# Shaping a minibinder against the FMN reductase RutF

The target was RutF, an NADH-dependent FMN reductase, and the sequence used may represent just one domain of it. The binding site combined short helices with neighbouring loops, including one near the C-terminus.

Target sequence: MDAIANFDALVAAADAPIYVVTVATESERAGCVVGFASQVGIEPRRFLVCVSELNHTYRVVAGATHVAVHLVDSGSRALAQLFGAETGDDIDKFTWCRWHHGPDGVVVLDEAAAWFSGRILERHDFGDHMGLLLEPLGGPKPTEGTTGLRYSDLADLTPGHPA

The starting design was a 63-residue minibinder that presented a β-sheet to this site.

Starting binder: GRRMIGDYEAEIVMYRGKLMFIPLLESKKGRAITFVLFSEPGESEEALIKRALKEIKEILENN

A model of the two together, with the target as the first chain:
């Protein structure tokens, strides 16, 4: 039995929720799907999102102070497809979706099921991902019955997405 | 780059060996609709576009 394969099977069985994280500076915008994300504190409320160091968003977030974290559902699958494709600089994804500026200049994707803005408190090097420890600042109440997409949905949505 | 495909402004790019089709769509009420479609193995650009336009028609009829 391969211990790493068993670990991977456990993580897959848990089937974590996914989010779309967006970030802006004065000169750039970026966004990506994240699957390594979770609430990590209750009092105070703390949320962690991890961005792959290979992702274009990783570079942009270095100059940012705030992000938006979006819940995507079956009605906004296309956002997960768009932001889950690691296109780098090849496509300006924000041309292909409707978005607006929210609090503190965060980028809010109009078609997301829900979102919250967060202040970046700390940045943590986890190897191939950088963790952003967030103070959640607010967002709309999700529509009743909203159910977010899971990591298992990514394979069907964005071919070739890294595990 | 951006070009007209059917009635829609769209972009087709290569992503990890597949074509990725991305159009600008609006609902009947003028709200933007995000749409993305990847080619299937062996599917030509022309076939992808035909399949995309069929799916778009269904989406716009339900919005």
């Amino acid at each position: 039995m391969d211990a790493i394969a068993n670990f991977d099977a456990l993580v897959a069985a848990a089937d974590a929720p996914i989010y779309v994280v967006t970030v802006a500076t004065e000169s750039e915008r970026a966004g990506c799907v994240v699957g390594f994300a979770s609430q990590v504190g209750i009092e105070p409320r703390r949320f962690l999102v991890c961005v792959s160091e290979l992702n274009h968003t990783y570079r942009v977030v270095a100059g940012a102070t705030h992000v938006a974290v979006h819940l995507v559902d079956s009605g906004s699958r296309a956002l997960a497809q768009l932001f889950g494709a690691e296109t780098g600089d090849d496509i300006d994804k924000f041309t292909w979706c409707r978005w607006h500026h929210g609090p503190d200049g965060v980028v809010v994707l109009d078609e997301a099921a829900a979102w919250f803005s967060g202040r970046i408190l700390e940045r943590h090097d986890f190897g191939d991902h950088m963790g952003l420890l967030l103070e959640p600042l607010g967002g709309p109440k999700p529509t009743e019955g909203t159910t977010g997409l899971r990591y298992s949905d990514l394979a069907d949505l964005t071919p070739g997405h890294p595990a | 780059g951006r070009r007209m495909i059917g009635d829609y402004e769209a972009e087709i790019v290569m992503y990890r060996g597949k074509l990725m089709f991305i159009p600008l769509l609006e609902s009947k009420k003028g709200r933007a609709i995000t749409f993305v479609l990847f080619s299937e193995p062996g599917e030509s650009e022309e076939a992808l576009i035909k399949r995309a336009l069929k799916e778009i028609k269904e989406i716009l009829e339900n919005n």

All structures were computed, and whether a change strengthened, weakened or maintained binding was likewise calculated rather than measured. Each mutant was built on the running best and compared with it. Substitutions always refer to the binder.

## The rim beside the target's loops

The first mutant was F38V, in the binder's fourth strand, where Phe38 lay against target Pro159. The substitution left a weaker predicted binder and was dropped. No reliable placement on the target emerged. Aromatic rings pack well on proline, and valine may have been too short to replace that contact.

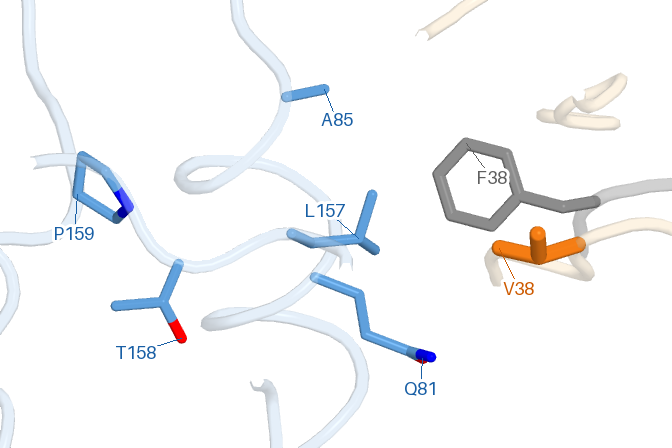
F38V near target Gln81, Ala85 and Pro159, with the old side chain gray, the new one orange and target residues blue. Only one of the repeated predictions is pictured each time, with dashes for its possible hydrogen bonds; a bond that most other predictions lack is treated as absent in the text.

Y15S altered the second strand, where Tyr15 touched target Ala85, Glu86 and Thr158 and hydrogen-bonded to the Glu86 backbone. The modelled complex seemed more tightly bound, and this mutant became the running best. Ser15 kept the hydrogen bond without the ring's packing. Elsewhere, binder Glu11 reached target Ile91, binder Arg16 packed against target Glu86, and binder Lys18 formed a salt bridge with target Asp156. The smaller side chain perhaps let its neighbours settle closer.

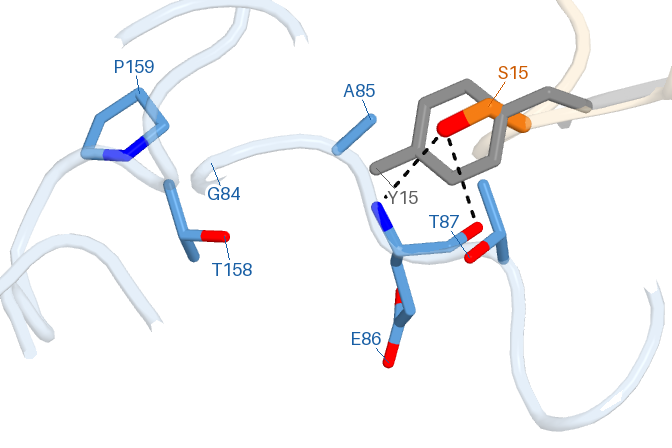
Y15S beside target Ala85, Glu86, Thr87 and Thr158.

S15K and I22M came together, replacing the serine bonded to the target's Glu86 backbone and a third-strand isoleucine resting on target Trp96. This mutant was predicted to bind the target much less readily and was discarded. Its position in the complex was uncertain. A long, charged lysine may have suited the serine's niche poorly, though this pair alone could not separate the substitutions.

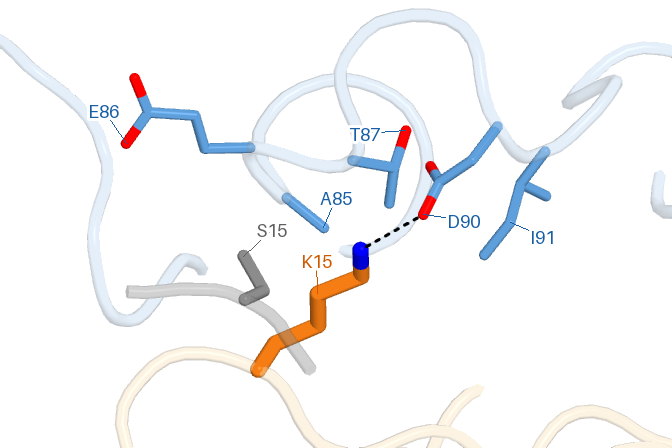
S15K near target Ala85, Glu86 and Thr87.

## The strands across the target's helices

V36I added a methylene group to a fourth-strand valine that sat against the helical target residues Gln81 and Leu82. Predicted binding was severely impaired, so valine stayed. The mutant had no well-defined binding mode. Since valine and isoleucine are both hydrophobic and β-branched, the likely problem was a shortage of room between sheet and helix.

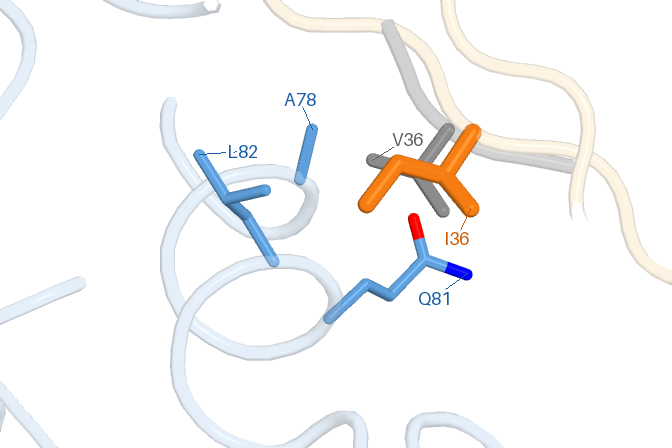
V36I facing target Ala78, Gln81 and Leu82.

F38H exchanged the ring that, in the running best, now lay on target Gln81 and Ala85. The variant was computed to bind far less tightly and was set aside. It could not be positioned with any certainty. Histidine is aromatic but smaller and more polar, so a ring alone was apparently insufficient.

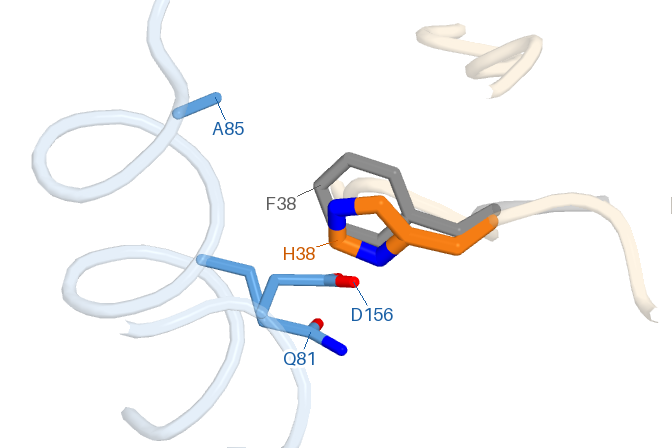
F38H, overlaid on the earlier design's pose, near target Gln81, Ala85 and Asp156.

The next mutant combined V13R and I22L. Binder Val13, in the second strand, had touched target Ile91, and binder Ile22 had touched target Trp96. The pair gave a weaker predicted binder and was not retained. Arg13 still packed on Ile91 and added a hydrogen bond to the target's Asp90 backbone, while Leu22 met both Ile91 and Trp96. Binder Glu11 lost Ile91, however. Partly burying a charge may have been costly, but the contacts gave no clear explanation.

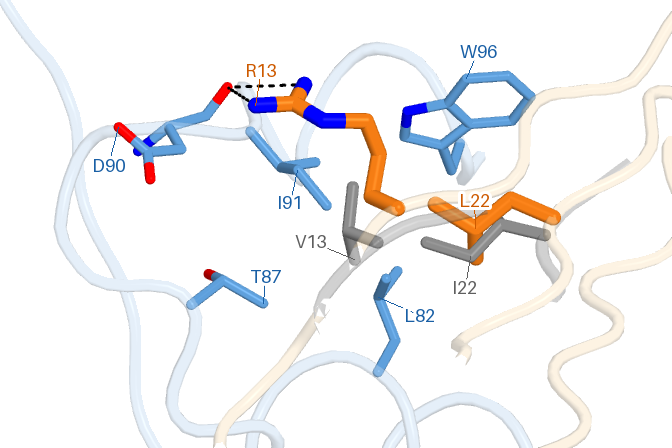
V13R and I22L among target Leu82, Asp90, Ile91 and Trp96.

S15N and L24G replaced the serine at the target's Glu86 backbone and a third-strand leucine lying on target Trp96. The modelled complex seemed far more loosely bound, and neither substitution was kept. No dependable arrangement was found. Glycine removes packing and tends to destabilize strands, while asparagine changes hydrogen-bond geometry, so either could have been responsible.

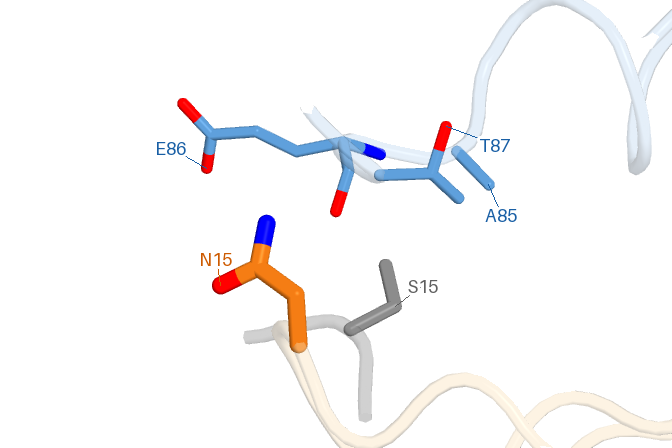
S15N, overlaid on the earlier design's pose, near target Ala85, Glu86 and Thr87.

F38T put a small hydroxyl-bearing residue in place of the ring on target Gln81 and Ala85. The binder was expected to engage the target much less readily, and Phe38 remained. The binding geometry was unresolved. Threonine suits β-strands, so the likelier deficit, as with valine and histidine, was the loss of a broad nonpolar face.

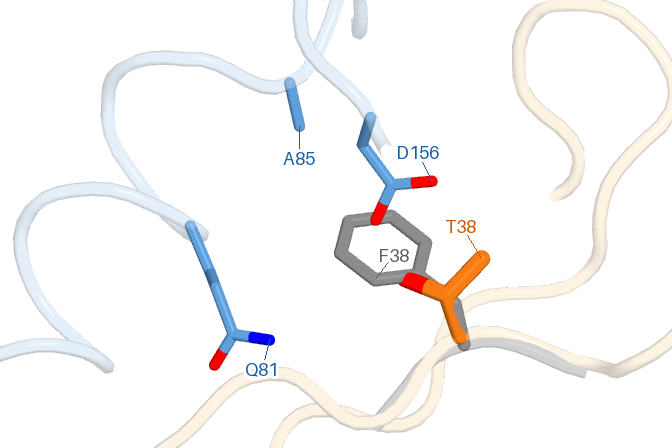
F38T, overlaid on the earlier design's pose, near target Gln81, Ala85 and Asp156.

## The hairpin loop and the centre of the sheet

R16Y changed the loop between the second and third strands. There, binder Arg16 formed a salt bridge with target Glu86 and packed against both that residue and target Thr158. Computed binding was greatly impaired, and arginine was retained. The mutant lacked a trustworthy pose. Tyrosine can pack and donate a hydrogen bond, but it has no positive charge to offer the glutamate, which probably mattered.

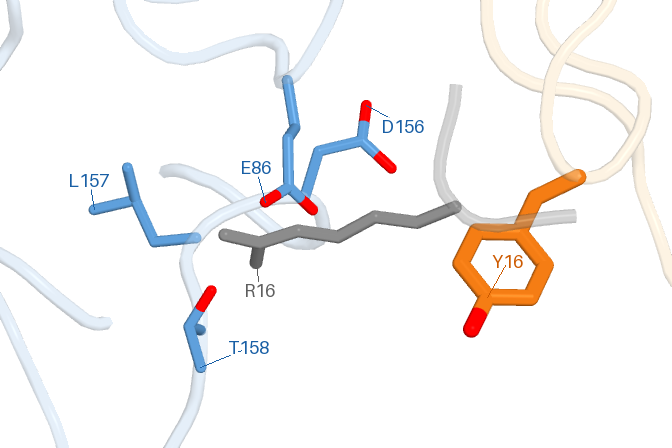
R16Y, overlaid on the earlier design's pose, near target Glu86, Asp156 and Thr158.

M20L was paired with F38K. Binder Met20, in the third strand, had covered target Leu82, Ala85 and Thr87, while binder Phe38 lay on target Gln81 and Ala85. The variant was predicted to bind far less tightly than the running best and went no further. Its orientation remained unclear. Losing Phe38 could have been enough, judging from the single substitutions there, so little was learned about leucine at position 20.

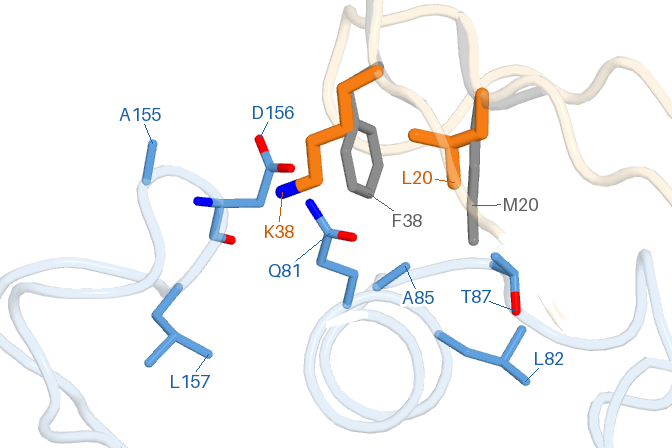
M20L and F38K, overlaid on the earlier design's pose, near target Gln81, Leu82, Ala85 and Thr87.

I22M was next combined with K29D. Binder Ile22 rested on target Trp96, whereas binder Lys29, in a loop, had no lasting contact with the target. The pair left a much stronger predicted binder, which became the running best.

Met22 touched target Ile91 as well as Trp96, and Asp29 made no steady contact with the target. Binder Arg16 gained a hydrogen bond to the target's Gly160 backbone, and binder Lys18 and Phe38 met target Pro159. The Glu11 contact with Ile91 and the Lys18 salt bridge disappeared. Flexible methionine may have fitted the hydrophobic patch better, but the charge reversal could also have contributed. The result also cast suspicion on the lysine in the earlier S15K and I22M pair.

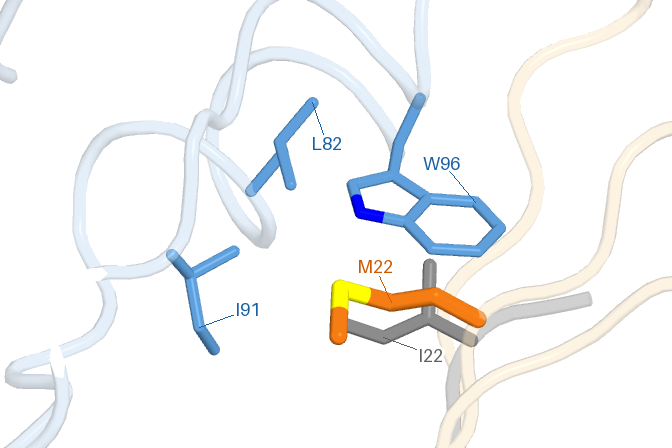
I22M against target Leu82, Ile91 and Trp96.

R16M and T34F altered two polar residues. Besides its salt bridge to target Glu86, binder Arg16 now lay along target Gly160, His161 and Pro162 and bonded to the Gly160 backbone. Binder Thr34, in the fourth strand, touched target Ala78 and Leu79 and hydrogen-bonded to target Glu111, partly through backbone. The modelled complex seemed much looser, and the pair was rejected. No convincing docking resulted. Methionine removed the charge and phenylalanine swapped a hydroxyl for bulk, and either might have explained the loss.

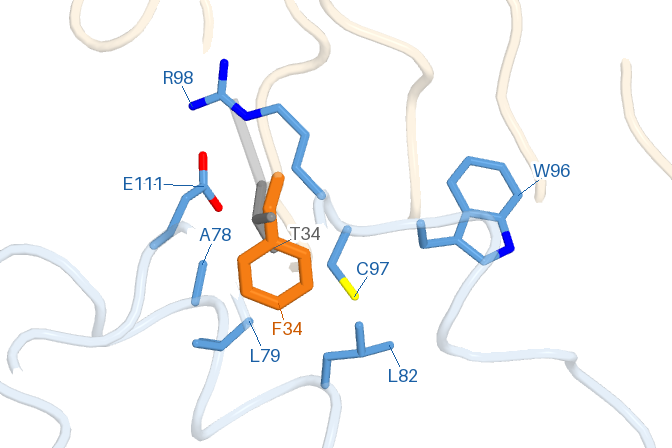
T34F among target Ala78, Leu79, Trp96 and Glu111.

V36S made the residue against target Gln81 and Leu82 smaller and polar. The mutant was predicted to bind far less readily, so Val36 stayed. Its placement was too uncertain to assign contacts. Serine probably left the leucine poorly covered. Together with V36I, this suggested a snug site that needed nonpolar packing but had little spare volume.

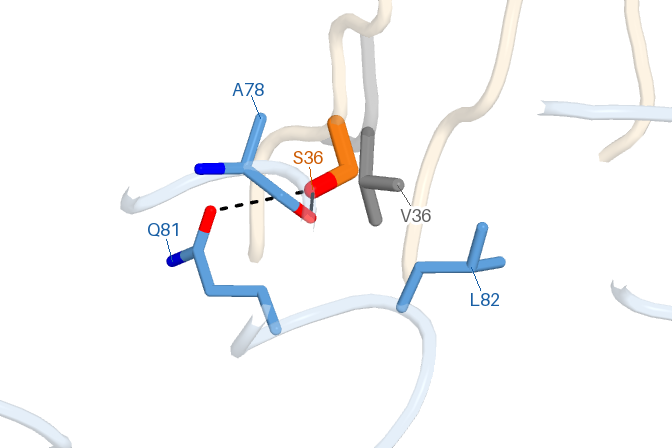
V36S facing target Ala78, Gln81 and Leu82.

## The binder's helix and the face of its sheet

K54A shortened a lysine in the binder's helix that made no persistent contact with the target. Predicted binding was essentially preserved, and the running best stayed as it was. Ala54 was also out of contact, and alanine suits helices, which probably explained the tolerance.

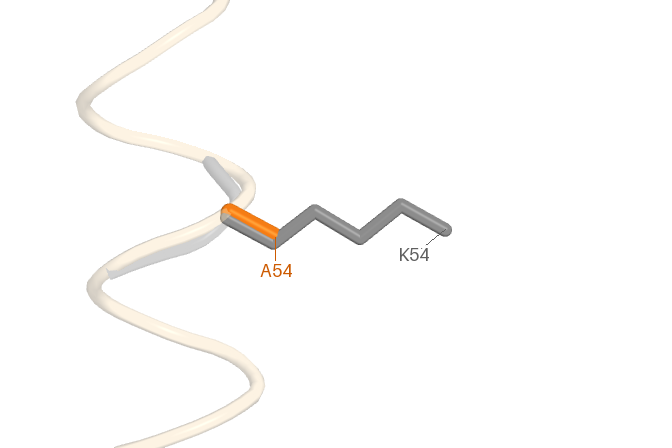
K54A, with no target residue close enough to be drawn.

V13M and F38I exchanged two hydrophobic residues for others. Binder Val13 rested on target Ile91, and binder Phe38 now spanned target Ala85, Thr158 and Pro159. The variant was computed to bind far less tightly and was not carried forward. It settled into no clear position. Isoleucine, like valine, probably could not stand in for the flat ring, although methionine at position 13 may have shared the blame.

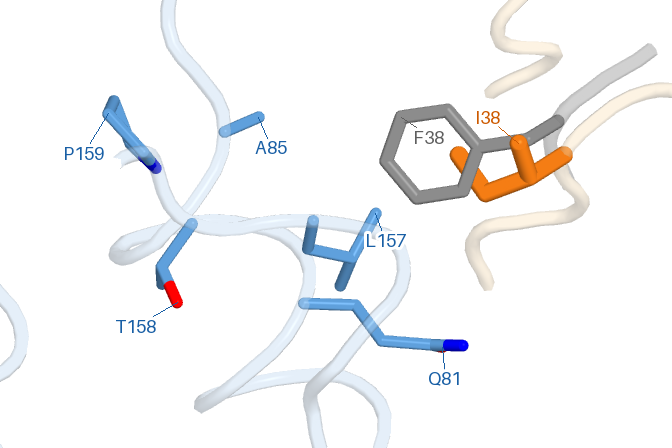
F38I near target Ala85, Thr158 and Pro159.

P23A replaced a proline in the third strand that only grazed target Trp96. The substitution left a stronger predicted binder, which became the running best. Ala23 hardly touched the target either, but binder Arg2 packed on target Thr95, binder Glu11 hydrogen-bonded to Trp96, and binder Met22 reached target Leu82. Proline lacks a backbone NH and distorts strands, so its removal may have helped the sheet present its other side chains.

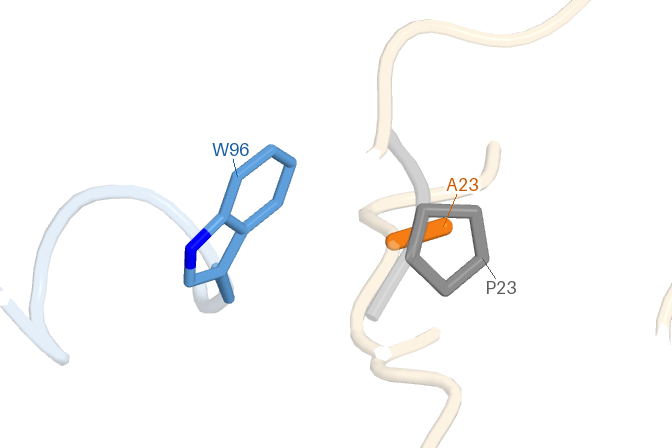
P23A near target Trp96.

A10L enlarged a second-strand alanine that made only glancing contact with target Trp96. The modelled complex seemed about as tightly bound as before, and the substitution was not adopted. Leu10 remained at the fringe of Trp96. Binder Glu9 picked up contact with that tryptophan, binder Glu11 with target Ile91 and binder Met20 with target Thr87, without an evident benefit. The added bulk probably pointed largely away from the interface.

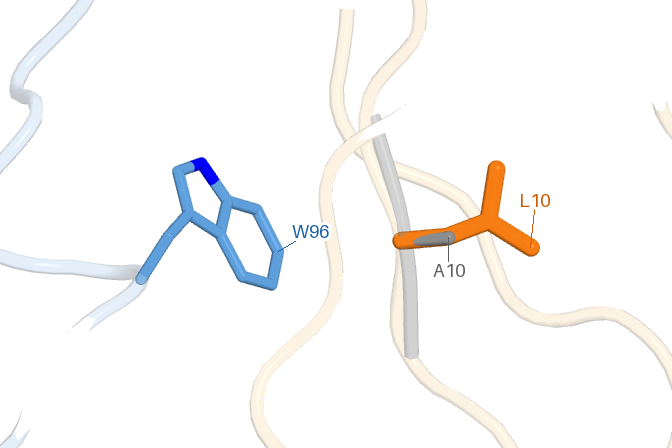
A10L near target Trp96.

L24D introduced a negative charge where binder Leu24 lay against target Trp96 and Cys97. The mutant was predicted to bind the target far less readily, so leucine stayed. Asp24 scarcely reached Trp96, binder Glu11 lost its hydrogen bond to that residue, and binder Gly30 lost a backbone hydrogen bond to target Arg98. New hydrogen bonds from binder Arg2 to target Thr95, and packing of binder Met20 on target Thr87, did not compensate. A short carboxylate was probably a poor cover for the indole ring.

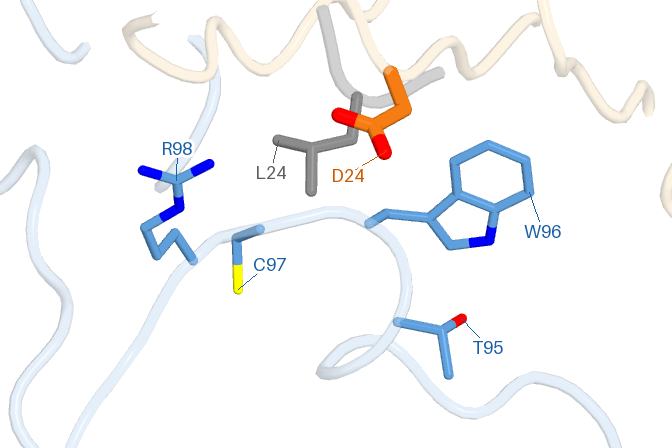
L24D beside target Thr95, Trp96, Cys97 and Arg98.

## The whole interface

The best design overall carried Y15S, I22M, P23A and K29D. It was predicted to bind far better than the starting design, with a confidently modelled interface.

Final binder: GRRMIGDYEAEIVMSRGKLMFMALLESKDGRAITFVLFSEPGESEEALIKRALKEIKEILENN

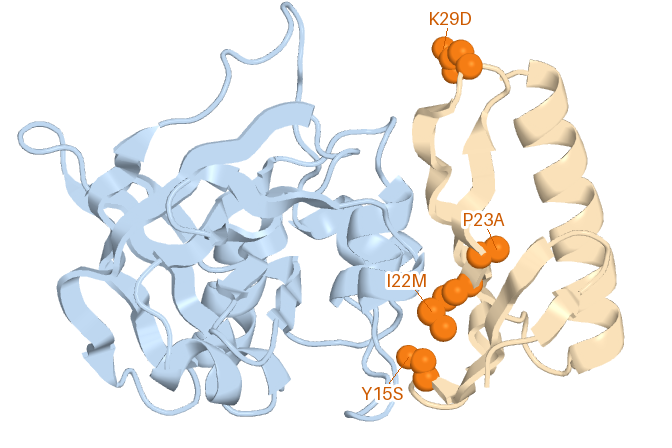
The whole final complex, with the target pale blue, the binder pale orange and the side chains that differ from the start as orange spheres.

The predictions favored a nonpolar sheet face over target Leu82, Ala85, Ile91 and Trp96, supplied by binder Val13, Met20, Met22 and Leu24. Methionine at position 22 was supported only in combination with Asp29. Along the fourth strand, the models preferred a compact valine at position 36, against target Gln81 and Leu82, and a broad, nonpolar phenylalanine at position 38, which none of the replacements matched.

Around this core, the predictions favored a small serine at position 15, bonded to the target's Glu86 backbone, and a positive arginine at position 16 for that residue's carboxylate. Binder Thr34 and Gly30 supplied hydrogen bonds to target Glu111 and Arg98, though their importance was never tested in isolation. Positions 10 and 54 tolerated the substitutions tried. The computed results argued against proline at position 23, a negative charge at position 24, extra bulk or polarity at position 36, and giving up either the charge of Arg16 or the ring of Phe38.